Side-chain replacements in a nanobody against a Cro/C1-type HTH protein

The target is a Cro/C1-type HTH DNA-binding domain protein from Peptoniphilus.

Target sequence: MLNILKLKGKVAEQNLNMTSLSKKIGMDKNTLYRKISNDGEKLNLGDIKDICKALELSFEDACTIFMNM

Starting nanobody and first template, numbered sequentially along the chain: QVQLVESGGGVVQPGRSLRLSCAASGFTDSIFLMGWYRQAPGKQRELVARILTVGGLTNYADSVKGRFTISRDNSKNTMYLQMNSLKPEDTAVYYCAAIYVGSGPSGYAHWGQGTQVTVSS

The two are predicted to dock like this:
């Protein structure tokens, strides 16, 4: 279950937007939007790894964003 | 469904080391987080260490920081717990746990059978 608000907050914190995030992780912008749809059901572990690296997420932030924990 | 099998427990003297292994089989592709928990007689199960399968970020209980190290094989099939400078209070049954991506806060933690670690002179 994806916490989209927390994700977008971390994106903004890094001076990024969804377009620049997609470029940073090497993903087409439209593909990124599709993957984060429906609580991120189409994100795979590789996508999550790339996002975690690009946003420099802590253990806690990753759990909150991708597990809604 | 994932199956988790712990190994490497035993009886050791204080100050010695043990290395625990957790072999994961079955459906492993969507495991987001793995961890070690322990339960001593008459106590509740407590967190020892956790590792995210992505990026290798780790989280430790204060009581084991600096002494225990969690790691994963790059093949993503086996998790390890290196336990150094063991103390009698580390005596417990150690459990491996896994949580799938998308499971939510209380979701689908899967547990192994446990392996006994006894630290005594």
């Amino acid at each position: 279950m994806l916490n989209i608000l927390k994700l977008k907050g971390k994106v903004a914190e890094q001076n990024l937007n969804m377009t620049s995030l997609s470029k940073k992780i090497g993903m087409d912008k439209n593909t990124l939007y599709r993957k984060i749809s429906n609580d991120g059901e189409k994100l795979n572990l590789g996508d999550i790894k790339d996002i975690c690296k690009a946003l420099e997420l802590s253990f806690e932030d990753a759990c909150t964003i991708f597990m809604n924990m | 469904q994932v199956q988790l099998v712990e190994s490497g427990g035993g009886v050791v003297q204080p100050g010695r080391s043990l290395r625990l292994s957790c072999a994961a089989s079955g459906f492993t592709d969507s495991i987001f987080l793995m961890g070690w928990y322990r339960q001593a007689p008459g106590k509740q199960r407590e967190l020892v260490a956790r590792i995210l399968t992505v990026g290798g970020l780790t989280n430790y209980a204060d009581s084991v920081k600096g002494r225990f190290t969690i790691s994963r094989d790059n093949s993503k099939n086996t998790m390890y717990l290196q336990m150094n400078s063991l103390k009698p209070e580390d005596t417990a049954v150690y459990y491996c746990a896994a949580i799938y991506v998308g499971s939510g806060p209380s979701g689908y933690a899967h547990w192994g059978q446990g392996t006994q670690v006894t630290v005594s002179s």

All structures here are predicted, and each effect comes from comparing modelled interfaces rather than from measurement.

1. Q: Nanobody G104, in CDR3, grazes target M67 and M69. What does G104Y do? A: The replacement is predicted to be neutral, and the template stands. Tyrosine rests against target M67, N68 and M69, so added contact alone seems not to guarantee a gain.

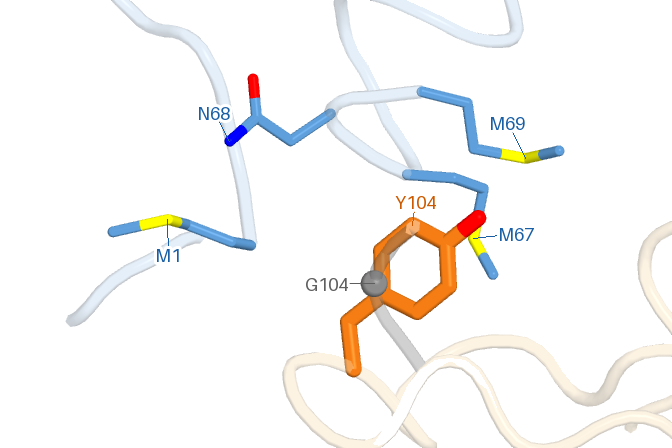
G104Y near target M67, N68 and M69, with the old side chain gray, the new one orange and target residues blue. These views use one predicted model apiece and draw its polar contacts as dashes; the text goes by what most predictions agree on, which may be fewer bonds.

2. Q: In CDR1, F32 lies against target C63, F66 and M67. How does F32Y fare? A: Predicted affinity decreases sharply. The variant cannot be placed reliably on the target, so its contacts are unknown. Burying a hydroxyl among these nonpolar helix residues may be costly.

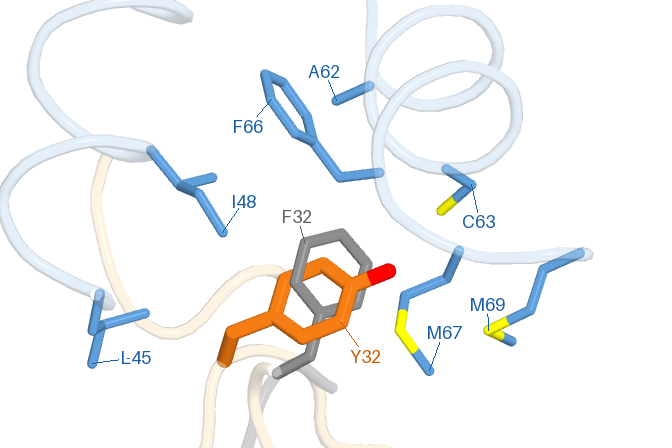
F32Y with target C63, F66 and M67.

3. Q: The nanobody's L57, in CDR2, contacts target S58 and F59. What follows from L57I? A: It is disfavored by the calculation. No dependable binding geometry emerges, but as the two residues are isomers, branching closer to the backbone may disturb the fit or the loop.

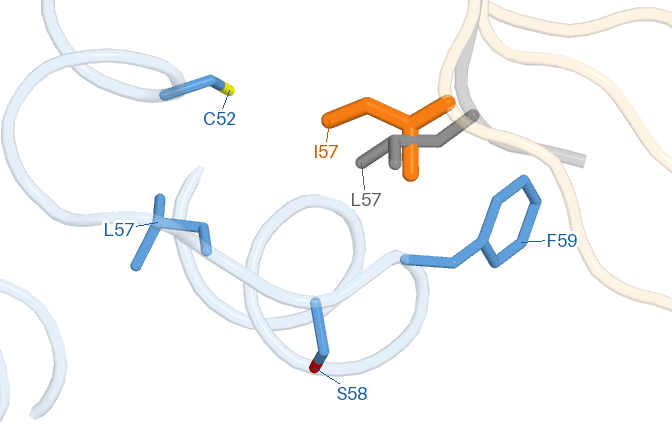
Nanobody L57I beside target S58 and F59.

4. Q: What happens when F32L removes the nanobody ring that meets target C63, F66 and M67? A: Predicted affinity is essentially unchanged, and F32 stays. Leucine touches target L45 and M67, while nanobody L33 and I99 gain contact with M67 and nanobody L57 loses target S58. A sizeable aliphatic group can apparently stand in for the ring.

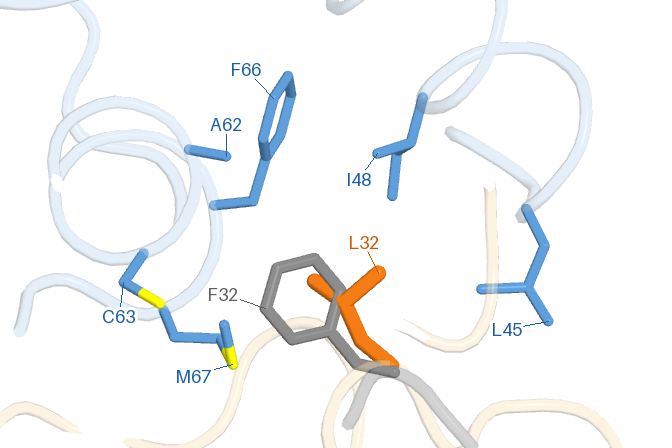
F32L among target L45, C63, F66 and M67.

5. Q: S103 in CDR3 only brushes target M67. Does S103A matter? A: The calculation is indifferent, so serine remains. Alanine makes the same faint contact, suggesting that the hydroxyl contributes little.

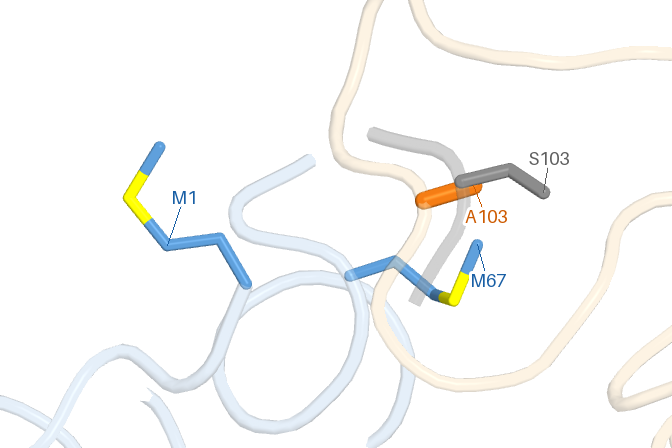
S103A near target M1 and M67.

6. Q: Nanobody F32 still faces target C63, F66 and M67. How does F32A compare? A: It is predicted to be strongly deleterious. The modelled placement is too uncertain to interpret, but together with the leucine and tyrosine variants, the result suggests that this position needs both bulk and a fully nonpolar side chain.

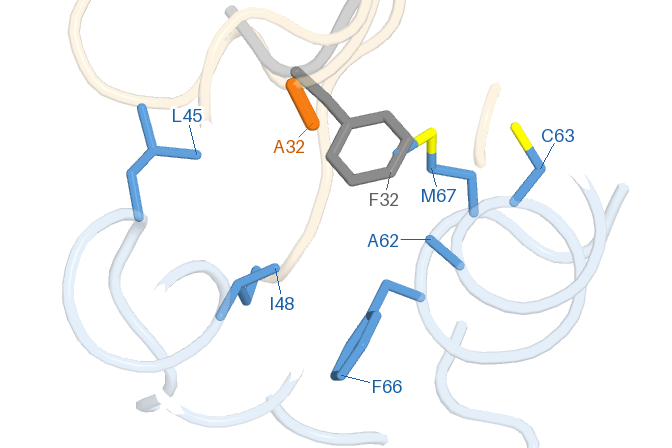
F32A facing target C63, F66 and M67.

7. Q: I99 in CDR3 has marginal contact with target M67. What is the effect of I99Q? A: It is predicted to boost binding and enters the template. Glutamine settles against M67, nanobody F32 gains target I48 and A62, and nanobody G102 forms a backbone hydrogen bond with target F66. The benefit may come largely from better seating of the loops.

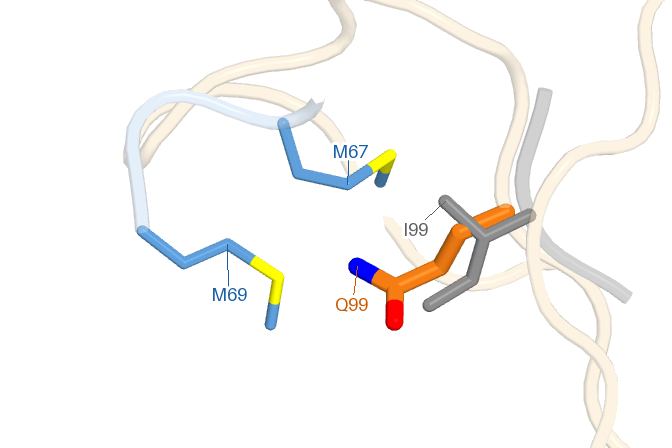
I99Q beside target M67 and M69.

8. Q: G102 in CDR3 makes backbone-to-backbone hydrogen bonds with target M1 and F66. What does G102F do? A: Predicted affinity increases, and this variant becomes the template. Both bonds persist, and the phenylalanine nestles among target M1, L2, G40, L43, I48 and F66. Nanobody V101 also gains target F66, though nanobody F32 loses target C63. The ring probably fills a mostly hydrophobic hollow that glycine leaves empty.

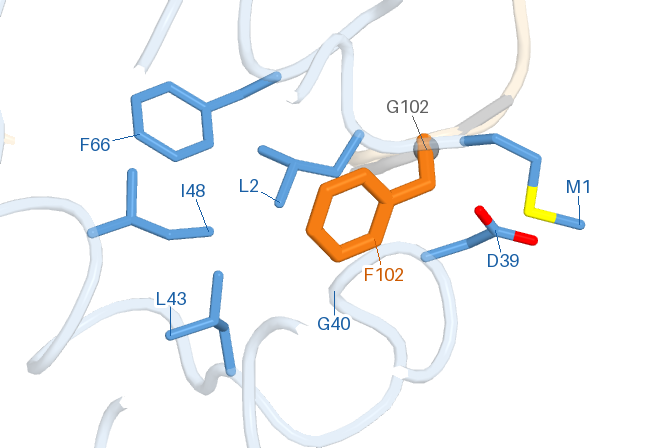
G102F among target M1, L2, G40, L43, I48 and F66.

9. Q: R50 in CDR2 leans on target F59. How does R50W perform? A: It underperforms badly in silico. Tryptophan keeps F59, and both it and nanobody L33 reach target M69, so the contacts do not explain the loss. The rigid indole may fit less easily than flexible arginine.

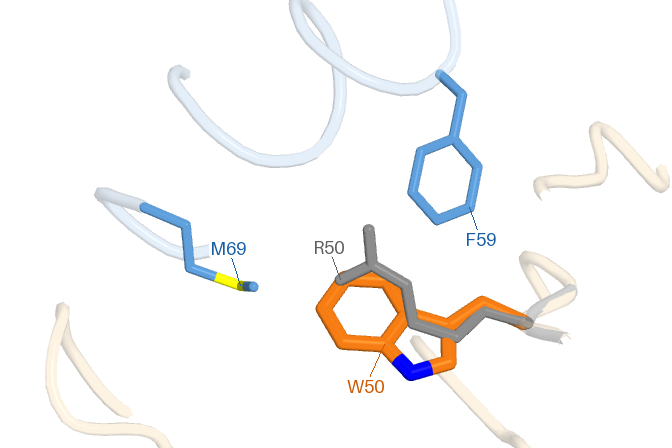
R50W with target F59 and M69.

10. Q: In CDR3, F102 occupies the hollow, G104 has a backbone hydrogen bond with target M67, and P105 contacts target N68. What do F102R, G104A and P105K do together? A: They are predicted to diminish binding. R102 touches only target E41, A104 and K105 make no lasting contact, and nanobody V101 loses target F66. The loop appears to disengage, though no single replacement can be blamed.

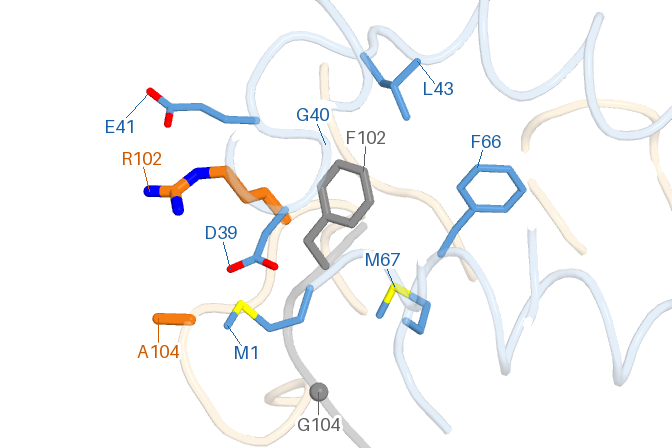
F102R and G104A near target M1, E41, F66 and M67.

11. Q: A109 in CDR3 has no consistent contact with the target. What comes of A109P? A: It is predicted to be neutral and is not carried forward. Proline also stays clear of the target, and the loop seems to tolerate its restricted backbone.

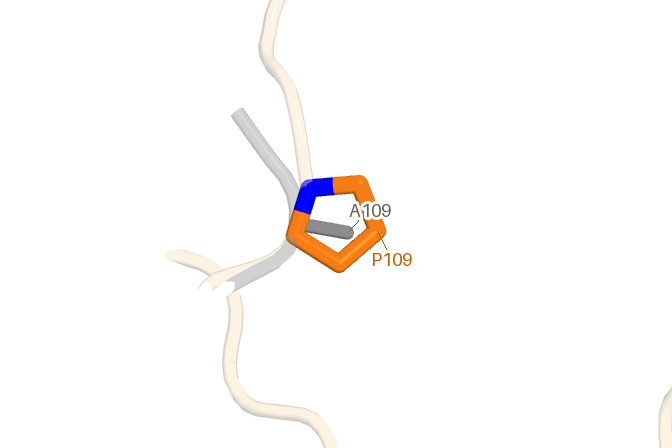
A109P, with no target residue close enough to draw.

12. Q: Nanobody G55 skims target K49, nanobody N59 meets target F59, and F102 of CDR3 sits in the hollow. How does a variant with G55W, N59S and F102T fare? A: It is strongly disfavored by the calculation. W55 reaches target K49 and K53, and S59 retains target F59, but T102 has no stable contact. Nanobody F32, L57 and V101 lose target A62, S58 and F66, respectively. Emptying the hollow is a plausible cause, although it is not isolated here.

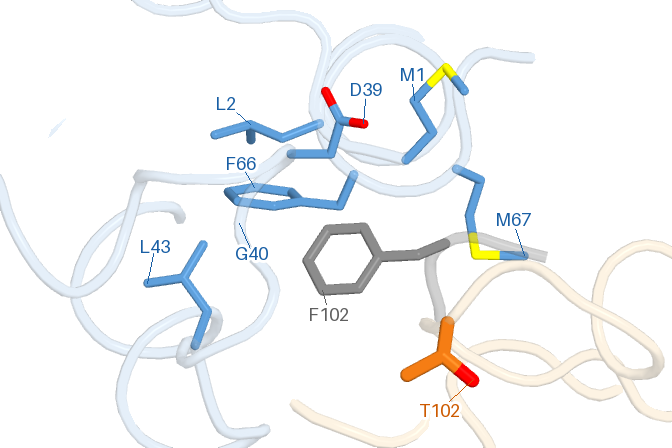
F102T near target M1, L2, G40, L43 and F66.

13. Q: Y100 in CDR3 scarcely reaches target M67. What does Y100K change? A: Predicted affinity holds about level, and the template keeps tyrosine. Lysine is just as peripheral, which may explain the tolerance. Nanobody F32 gains target L45 and nanobody L33 gains target M69, without evident benefit.

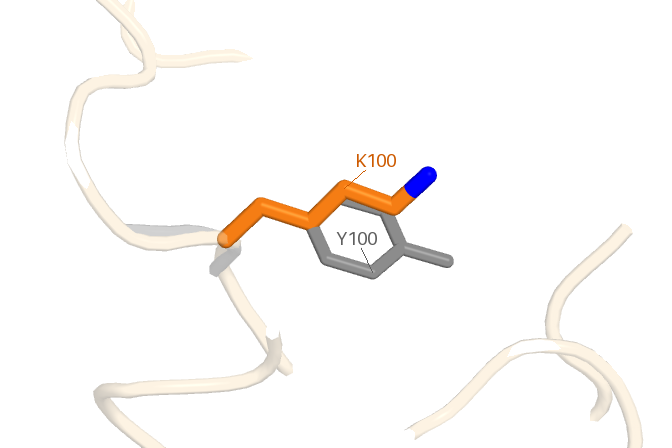
Y100K, with no target residue near enough to show.

14. Q: D29 and S30 in CDR1 lightly touch target L45, while Y108 in CDR3 has no steady partner. What results from D29S, S30R and Y108P? A: The variant outperforms the template in silico, and all three replacements are kept. R30 hydrogen-bonds to the backbone of target L43, and nanobody F32 gains target L45. S29 remains marginal and P108 unengaged. Arginine's long reach to a backbone carbonyl is a plausible explanation, but the credit belongs to the set.

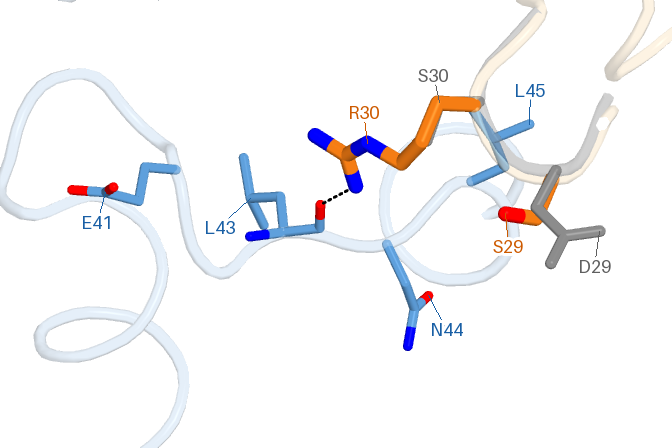
S30R and D29S beside target E41, L43, N44 and L45.

15. Q: Nanobody F102 now contacts target M1, L2, G40, L43 and F66. What happens with F102G? A: Predicted affinity decreases. The backbone bonds to target M1 and F66 survive, but the ring's packing disappears. Nanobody V101 loses target F66, while nanobody F32 trades target L45 for C63. This supports a contribution from the side chain beyond the backbone pairing.

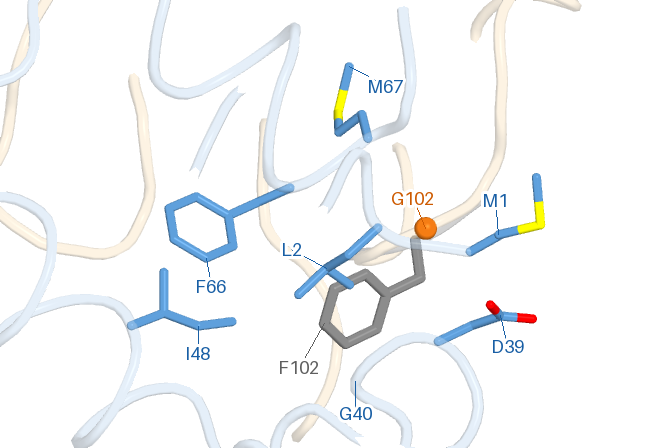
F102G with target M1, L2, G40 and F66.

16. Q: The same nanobody ring touches target G40, between the acidic D39 and E41. How does F102R fare alone? A: It is predicted to diminish binding greatly. Arginine keeps both backbone bonds, contacts target M1, G40 and E41, and forms a salt bridge with D39. However, it gives up packing against target L2, L43 and F66. Nanobody R30 loses its hydrogen bond, and nanobody F32 and V101 lose target L45. A charge pair apparently cannot repay the lost hydrophobic burial.

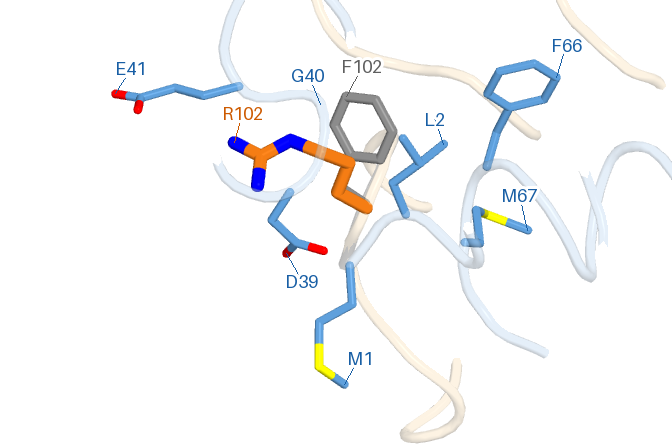
F102R near target M1, D39, G40, E41 and F66.

17. Q: Nanobody L33 contacts target F59 and M69. In CDR2, I51 grazes that same F59 and L52 rests on it. What do L33F, I51Y and L52V do? A: The combination is predicted to be highly deleterious. F33 adds target C63 and M67, V52 keeps F59, and Y51 has no persistent contact. Nanobody F32 loses target L45 and A62, and nanobody L57 loses target S58. The larger rings may displace their neighbors, but the three effects cannot be separated.

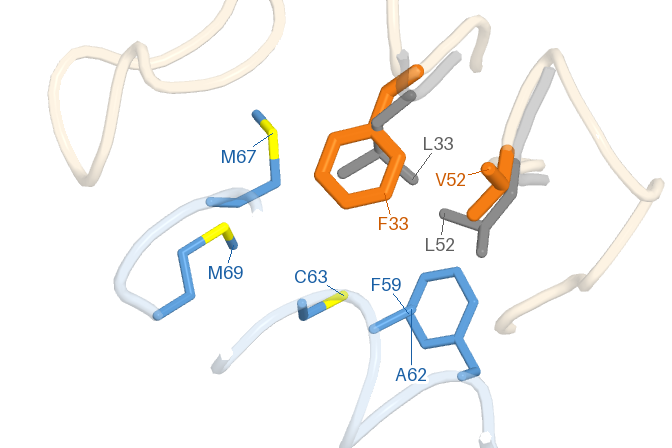
L33F and L52V with target F59, C63, M67 and M69.

18. Q: Nanobody N59 lies against target F59. In CDR3, S103 brushes target M1 and M67, and P105 skims target M67, N68 and M69. How do N59V, S103D and P105Y perform? A: Together they underperform in silico. V59 retains target F59, D103 grazes target M67, and Y105 meets target M69. The cost may lie in CDR1, where R30 loses its bond to target L43 and F32 loses target L45, though which replacement causes this is unclear.

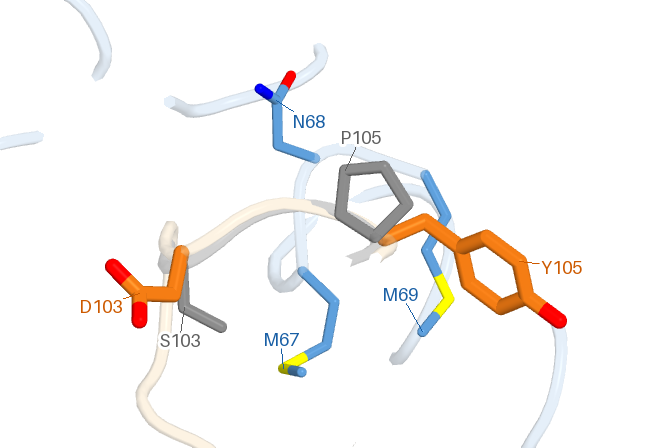
P105Y and S103D near target M67, N68 and M69.

19. Q: Nanobody I31 and T53 sit at the fringe of target L45, while V101 in CDR3 presses against target L45, I48 and F66. What follows from I31M, T53S and V101Y? A: Predicted affinity decreases steeply. M31 and S53 remain peripheral. Y101 contacts target N44, L45 and I48 and hydrogen-bonds to the L43 backbone, but loses F66. Nanobody R30 loses its own bond to L43, and nanobody F32 loses target L45. Tyrosine may crowd this site, although it is not tested alone.

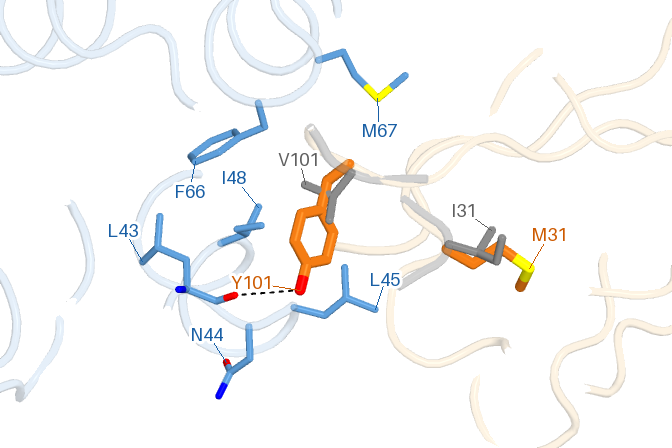
V101Y and I31M among target L43, N44, L45, I48 and F66.

The best design is variant 14, which carries D29S, S30R, I99Q, G102F and Y108P and far outperforms the starting nanobody in silico.

Final sequence: QVQLVESGGGVVQPGRSLRLSCAASGFTSRIFLMGWYRQAPGKQRELVARILTVGGLTNYADSVKGRFTISRDNSKNTMYLQMNSLKPEDTAVYYCAAQYVFSGPSGPAHWGQGTQVTVSS

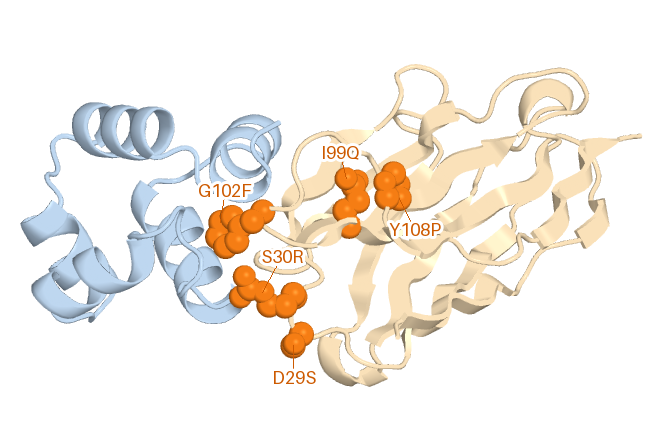
The final complex, with the target pale blue, the nanobody pale orange and side chains that differ from the start as orange spheres.

Against this target, the predictions favor well-fitted hydrophobic side chains supported by hydrogen bonds to the target backbone. At nanobody position 102, phenylalanine is the best residue tried for the hollow around target M1, L2, L43 and F66. Nanobody position 32 suits phenylalanine or leucine against the target's nonpolar helix faces, with the compact V101 of CDR3 alongside. Nanobody L33, R50, L52, L57 and N59 surround target F59, and V54 of CDR2 covers target L45 and K49. The favored design also places nanobody Q99 against target M67, bonds nanobody R30 to target L43, and pairs the CDR3 backbone at 102 and 104 with target M1, F66 and M67.

On the nanobody, the calculations argue against alanine or tyrosine at 32, glycine or arginine at 102, tryptophan at 50 and isoleucine at 57. Larger rings at 33, 51 and 101 are disfavored too, but only as parts of combinations. New contacts, even a salt bridge, are not expected to help binding when they come at the expense of the central hydrophobic packing.